Notebook on an antibody Fv against an AraC family regulator

The surface under study is a patch of helix faces and the loops that join them, mostly polar and charged, with lysines, acidic residues, serines and histidines around a few isoleucines. It belongs to an AraC family transcriptional regulator from Parablautia intestinalis, and the sequence used may be only one domain of the protein. The binder is an antibody Fv whose heavy and light chains lie side by side across the patch.

Target sequence: MNISSHLNQHISLADISSYVHFTPSYLSRYYKKQTGMNLKDYIMDCKIHRAIQMLKEGVPVSLIAEQLSFCSSSHFIHVFKEKTGQTPNAYISS
Starting binder, heavy then light chain: VH: EVKLLESGGGLVKPGGSLKLSCTASGITASSYMMSWVRQIPEKRLEWVASILLSGSTNYPDSVAGRFTISRDNVRNILYLQMSSLRSEDTALYYCARGASLKYWGQGTLVTVSS VL: DIVMTQAAFSNPVTLGTSASISCRSTKSINPIDGYPYLYWYLQKPGQSPQLLIYQASGRASGVPNRFSSSGSGTDFTLRISRVEAEDVGVYYCAQDSVFPSTFGGGTKLEIK

Backbone model:
Amino acid sequence: MNISSHLNQHISLADISSYVHFTPSYLSRYYKKQTGMNLKDYIMDCKIHRAIQMLKEGVPVSLIAEQLSFCSSSHFIHVFKEKTGQTPNAYISS
Amino acid sequence: EVKLLESGGGLVKPGGSLKLSCTASGITASSYMMSWVRQIPEKRLEWVASILLSGSTNYPDSVAGRFTISRDNVRNILYLQMSSLRSEDTALYYCARGASLKYWGQGTLVTVSS
Amino acid sequence: DIVMTQAAFSNPVTLGTSASISCRSTKSINPIDGYPYLYWYLQKPGQSPQLLIYQASGRASGVPNRFSSSGSGTDFTLRISRVEAEDVGVYYCAQDSVFPSTFGGGTKLEIK
């Protein structure tokens, strides 16, 4: 399964479940058992790594939030700082 | 569910060294900014170290040059190496996850006394 | 360093009424990317701190809506409507807009 290639297409747990023919509940448990990590956390990690690439390419924060399926720019900025320790603008200015 | 568990606290003489550990479960510690915060009993909290997602580290002047934060991504452990310890470093030391410090451990007590 | 100042004790409150806790900074906590990084934490007796409010107004997941925060610049207020016995503890504000990140001294909420 190539989650990274689907990040720009608004991937959700339901989307992954449909692709691999497992229930969302089963998929979450299986992934955590195999990796020690919640699948939602893994997807979020992929989104933040993709967001970093998009920031370096000059993509506006509002468009990043939309393309990566964040609830809002505010939510994206919060998650970005929570994980990286920096706001998006601080990240690209440093 | 995220759980953080600190260990390695104890009694140490001034000028001594001590290494604290924070074992993380329910997350990959390298996926978040991680911090150490200390609390002097019945006094205010003080941030003492952070390690950013990039691996960059930050310290306040009170501990800069004496404390080093690091992590072992394979074992999912956050460390605080403390050197040249002083009596004012006596505190309960917490590890915490994320820039907002959303998740905290229970703390490990460090006592610096002659 | 930015000093965050809180009164050590709140006025005692009756269960079911509202409480307010003030936090003041020595410099303005200016927004970064549109948001001031002002936080509120509760430390219940014998427990580690828990996050209540992030970005000056965002409620952390699992925190009841009776907790709210307001303010800007140098003056911030945490408001607790319908205070419950479980709300007893010490409330800390903290800022992360200007390095180094700093905490207030804490305000103990007392019930009559």

Binder residues carry the prefix H: or L:, and residues without a prefix are the target's. Numbers run sequentially along each chain as shown. Structures and binding changes alike are computed by a model, not measured in the lab.

In the starting design the heavy chain lies along Lys81 to Gln86, largely through backbone hydrogen bonds. The light chain covers Ser74, Ile77 and His78, and reaches Thr87 and Asn89. L:Asp96 forms a salt bridge with Lys81.

The first variant carries H:L53V, in CDR-H2. Per the model, this edit probably impairs recognition of the target, and the working design stays unchanged. H:Leu53 rests against Lys83 and Thr84 and pairs backbone to backbone with Thr84. The valine's contacts are not predicted reliably. Its shorter side chain probably covers less of this surface.

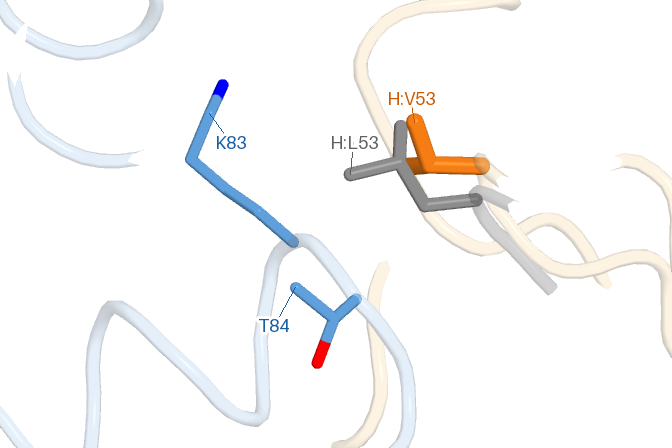
Close-up of H:L53V laid onto the earlier design's pose, with the old side chain gray, the new one orange, and target residues Lys83 and Thr84 blue. Each close-up shows one of several predicted models, with close polar atoms joined by dashes; only those that persist from model to model count as bonds in the text.

Next comes H:A99Q, in CDR-H3. Against the target, the variant is predicted to perform worse than the working design, so alanine stays. H:Ala99 touches Lys81 with its small side chain and hydrogen-bonds to Glu82 through its backbone. No dependable placement emerges for the glutamine. A likely reason is bulk, since the longer side chain needs room where alanine sits close.

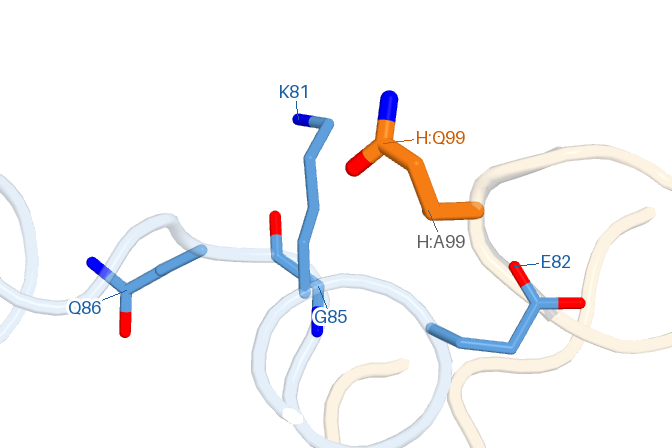
Close-up of H:A99Q laid onto the earlier design's pose, with target residues Lys81, Glu82, Gly85 and Gln86.

The edit L:D33E lengthens an acidic side chain in CDR-L1. The likely effect is that binding gets stronger, and glutamate enters the working design. L:Asp33 hydrogen-bonds to Thr87 and Asn89 and touches Ile77. L:Glu33 keeps the bond to Thr87 and the one to the backbone of Asn89, and adds one to the backbone of Ala90. It gives up Ile77, and neighbouring L:Ile32 loses Thr87. The extra length, with the charge kept, plausibly accounts for the new reach.

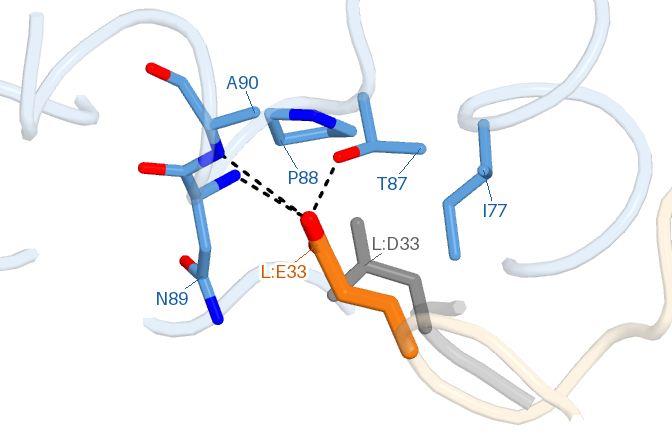
Close-up of L:D33E, with target residues Ile77, Thr87, Pro88, Asn89 and Ala90.

Two edits arrive together: H:L53T in CDR-H2 and L:D96E in CDR-L3. Versus the working design, the pair is predicted to bind far worse, and neither edit is kept. H:Leu53 covers Lys83 and Thr84, while L:Asp96 holds its salt bridge with Lys81. Neither replacement gets a trustworthy set of contacts. Threonine is smaller and more polar than leucine, and glutamate keeps the charge but is longer; the model does not say which costs more.

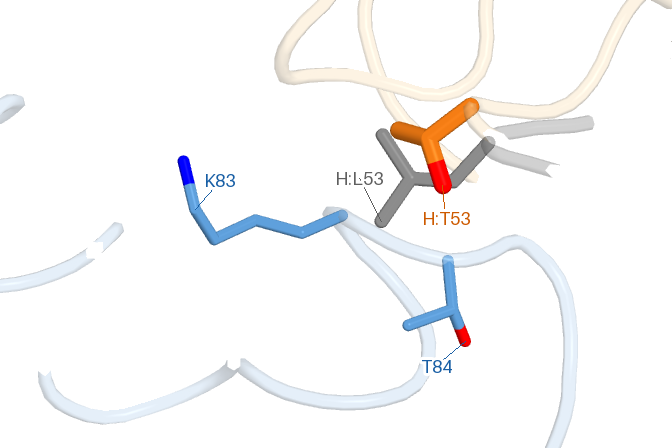
Close-up of H:L53T laid onto the earlier design's pose, with target residues Lys83 and Thr84.

Another pair follows, H:S31P in CDR-H1 and H:L52F in CDR-H2. Per the model, these edits together probably impair recognition of the target severely, and the working design is unchanged. H:Ser31 hydrogen-bonds to Asp45 with its side chain and to Lys83 with its backbone; H:Leu52 rests on Gln86. The new contacts cannot be read with confidence. Proline has no hydroxyl to offer Asp45, which may contribute, but the share of each edit stays unknown.

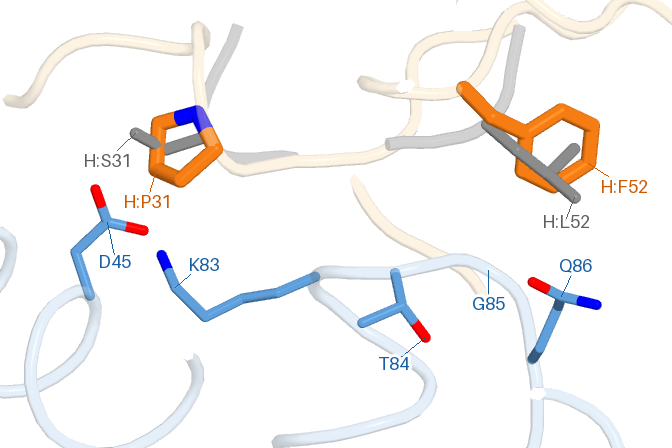
Close-up of H:L52F and H:S31P laid onto the earlier design's pose, with target residues Asp45, Lys83, Thr84, Gly85 and Gln86.

The edit H:Y32T shrinks an aromatic residue in CDR-H1. Against the target, the variant is predicted to perform far worse than the working design, which keeps its tyrosine. H:Tyr32 lies against Glu82 and Lys83. The threonine's position is too uncertain to interpret, but it lacks the broad ring that covers those two side chains, and this probably matters.

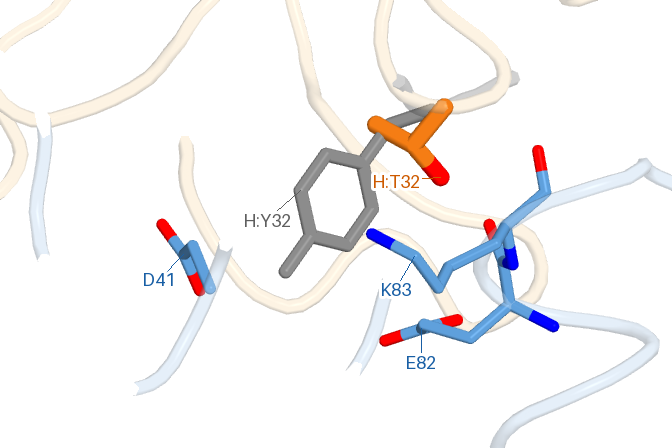
Close-up of H:Y32T laid onto the earlier design's pose, with target residues Asp41, Glu82 and Lys83.

Now H:A99G in CDR-H3 is combined with L:E33K in CDR-L1. The likely effect of the pair is that binding gets much weaker, and both edits are dropped. H:Ala99 touches Lys81 and bonds to Glu82 through its backbone; L:Glu33 bonds to Thr87 and to the backbone of Asn89 and Ala90. Neither new residue is placed with any certainty. Lysine reverses the charge at L:33, a plausible source of harm, though the glycine may share the blame.

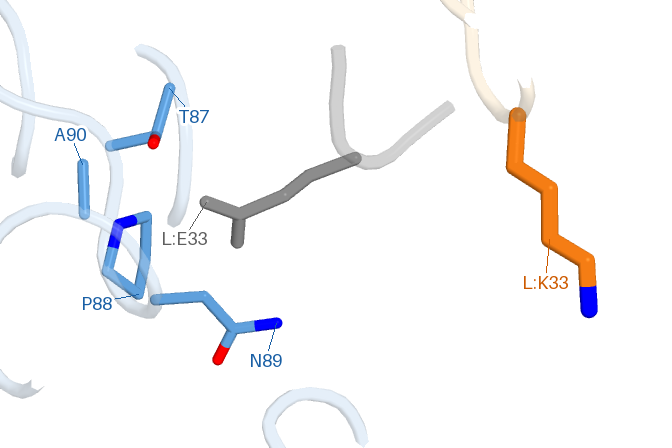
Close-up of L:E33K laid onto the earlier design's pose, with target residues Thr87, Pro88, Asn89 and Ala90.

The edit L:Y35V, in CDR-L1, replaces an aromatic residue with a small aliphatic one. Versus the working design, it is predicted to bind worse, and tyrosine remains. L:Tyr35 hydrogen-bonds to the backbone of Ser74 and lies against Ser74 and Ile77. The model gives no firm contacts for valine, which has neither a hydroxyl for that bond nor a ring for the same coverage.

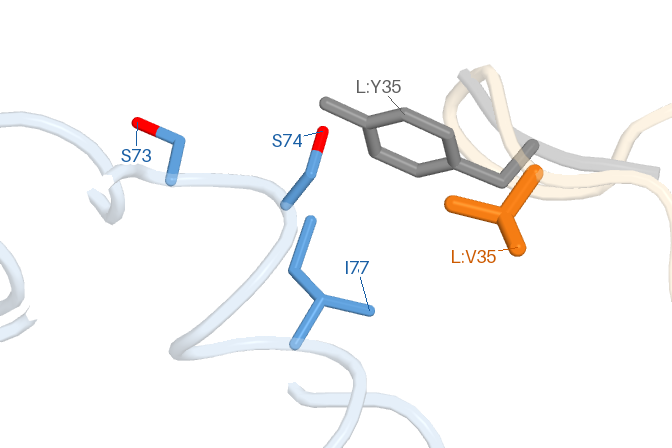
Close-up of L:Y35V, with target residues Ser73, Ser74 and Ile77.

CDR-H2 is edited again, this time with H:L53W. Per the model, the edit probably enhances recognition of the target, and tryptophan joins the working design. H:Leu53 reaches only Lys83 and Thr84. H:Trp53 keeps both, with the backbone pairing to Thr84, and extends to Asp45, Ile48, His49 and Ile52. Nearby, H:Thr28, H:Ser31 and H:Tyr32 gain contacts with Asp41. The large aromatic surface probably explains the wider coverage.

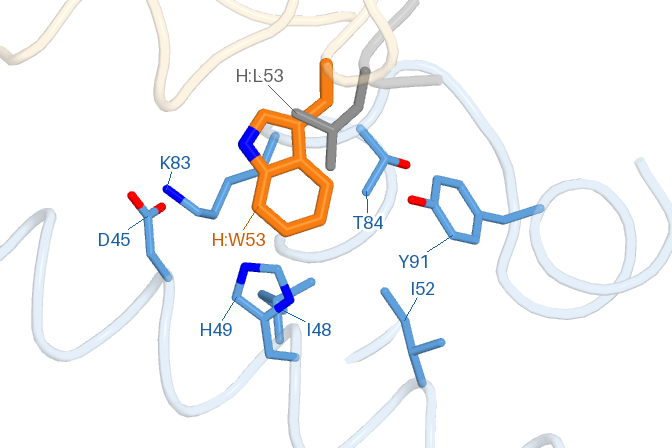
Close-up of H:L53W, with target residues Asp45, Ile48, His49, Ile52, Lys83, Thr84 and Tyr91.

The edit H:M33A trims a side chain in CDR-H1. Against the target, the variant is predicted to perform on par with the working design, which retains methionine. H:Met33 pairs through its backbone with Glu82 and Lys83 and touches Gly85. H:Ala33 keeps the pairing with Lys83 only, while L:Tyr35 and L:Gln55 gain bonds to the backbone of Ser74. These gains may offset the losses.

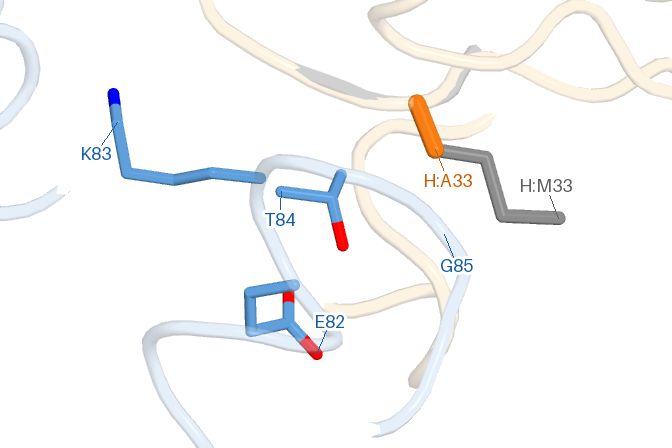
Close-up of H:M33A, with target residues Glu82, Lys83, Thr84 and Gly85.

The edit H:W53Q puts a polar side chain at the CDR-H2 position now held by tryptophan. The likely effect is that binding gets much weaker, and tryptophan stays. Of the contacts H:Trp53 makes with Asp45, Ile48, His49, Ile52, Lys83 and Thr84, H:Gln53 retains only Lys83. Glutamine is smaller and has no aromatic ring, so it probably cannot cover the same ground.

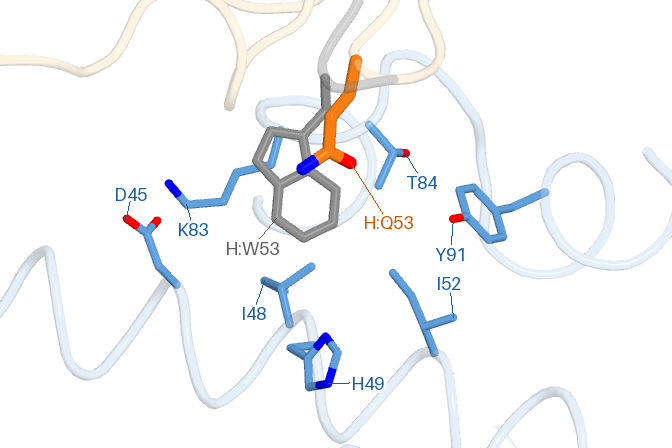
Close-up of H:W53Q, with target residues Asp45, Ile48, His49, Ile52, Lys83, Thr84 and Tyr91.

At L:33 in CDR-L1, the edit L:E33Y exchanges an acid for an aromatic. Versus the working design, it is predicted to bind far worse, and glutamate stays. L:Glu33 bonds to Thr87 and to the backbone of Asn89 and Ala90, and touches Pro88. Tyrosine's contacts are left unresolved. It is bulkier and lacks the carboxylate, which probably costs the variant those bonds.

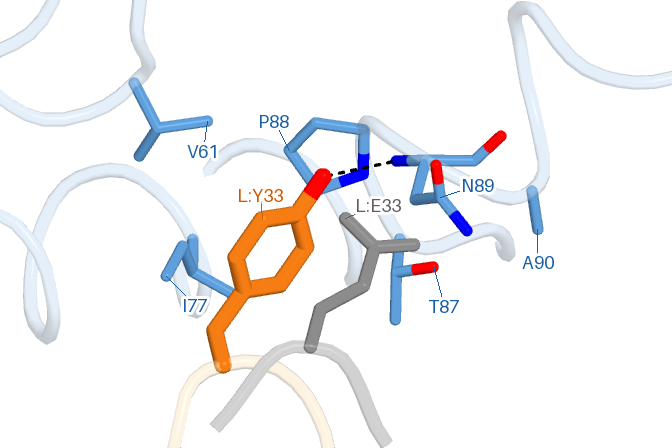
Close-up of L:E33Y, with target residues Val61, Ile77, Thr87, Pro88, Asn89 and Ala90.

The next variant joins L:E33Q in CDR-L1 to L:Y54S in the light-chain framework. Per the model, the pair probably impairs recognition of the target, and neither edit is carried forward. L:Gln33 bonds only to Asn89, losing Thr87 and Ala90. L:Tyr54 lies on His78, whereas L:Ser54 has no steady contact, although L:Ser57 moves onto His78. Lost charge and a lost ring may both matter, and the pair does not separate them.

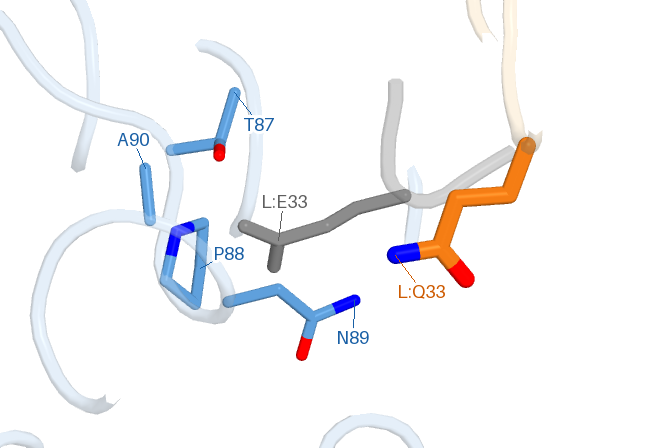
Close-up of L:E33Q, with target residues Thr87, Pro88, Asn89 and Ala90.

Two more edits come together, H:K102S in CDR-H3 and L:Y37F in CDR-L1. Against the target, the variant is predicted to perform better than the working design, and both edits are adopted. H:Lys102 is only faintly in contact with Glu82, whereas H:Ser102 hydrogen-bonds to it. L:Phe37 keeps Lys81 and Thr87 and adds Ile77, which suits its nonpolar ring. L:Tyr35 and L:Gln55 gain bonds to target backbone, but H:Arg97 loses a salt bridge with Glu82 and H:Trp53 loses Ile52. The credit cannot be divided between the two edits.

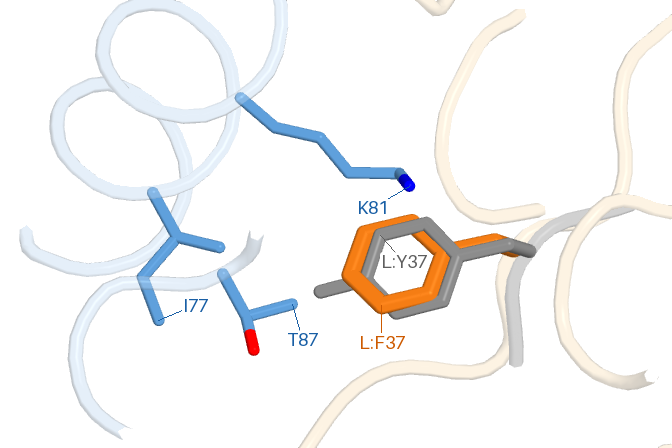
Close-up of L:Y37F, with target residues Ile77, Lys81 and Thr87.

L:33 and L:54 change together once more, as L:E33T and L:Y54L. The likely effect is that binding gets much weaker, and the working design stands. L:Thr33 holds no steady contact, and L:Leu54 only grazes His78. H:Arg97 regains its salt bridge with Glu82, evidently without compensating. Threonine is short and uncharged, so it probably cannot replace glutamate's bonds, though the leucine may add to the loss.

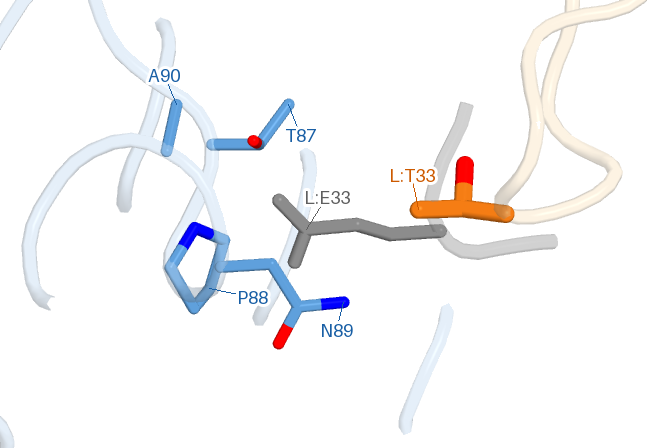
Close-up of L:E33T, with target residues Thr87, Pro88, Asn89 and Ala90.

The best design is therefore the one carrying H:L53W, H:K102S, L:D33E and L:Y37F. It is predicted to bind far better than the start, and the model is moderately confident in its interface.

Final binder, heavy then light chain: VH: EVKLLESGGGLVKPGGSLKLSCTASGITASSYMMSWVRQIPEKRLEWVASILWSGSTNYPDSVAGRFTISRDNVRNILYLQMSSLRSEDTALYYCARGASLSYWGQGTLVTVSS VL: DIVMTQAAFSNPVTLGTSASISCRSTKSINPIEGYPFLYWYLQKPGQSPQLLIYQASGRASGVPNRFSSSGSGTDFTLRISRVEAEDVGVYYCAQDSVFPSTFGGGTKLEIK

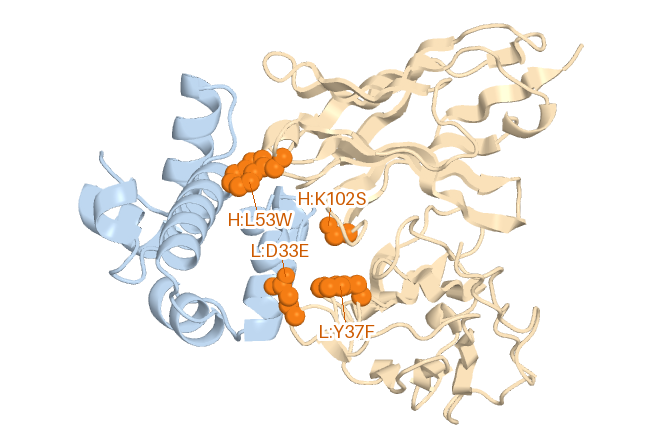
The whole final complex, target pale blue and binder pale orange, with the side chains that differ from the start shown as orange spheres.

For this target, the predictions favor a large aromatic at H:53, spread over Asp45, Ile48, His49, Lys83 and Thr84. Leucine, valine and glutamine all fare worse there, and threonine fails in a paired variant. At L:33 they favor an acid with the reach of glutamate, bonding to Thr87 and to the backbone of Asn89 and Ala90. Aspartate is weaker and tyrosine much weaker, while lysine, glutamine and threonine lose only in company with other edits. Tyrosine suits H:32, beside Asp41 and Lys83, and L:35, beside Ser74 and Ile77; small replacements at either are predicted to cost binding. H:99 is best left as alanine against Lys81, since glutamine is worse and glycine is doubtful. H:33 tolerates alanine.

Other lessons are less certain. Serine at H:102 and phenylalanine at L:37 help as a pair. H:Ser31, H:Leu52, L:Tyr54 and L:Asp96 look worth keeping, but they are only ever changed alongside another residue. What to avoid, on these predictions, is a small or polar side chain at H:53, and the loss of the acid at L:33.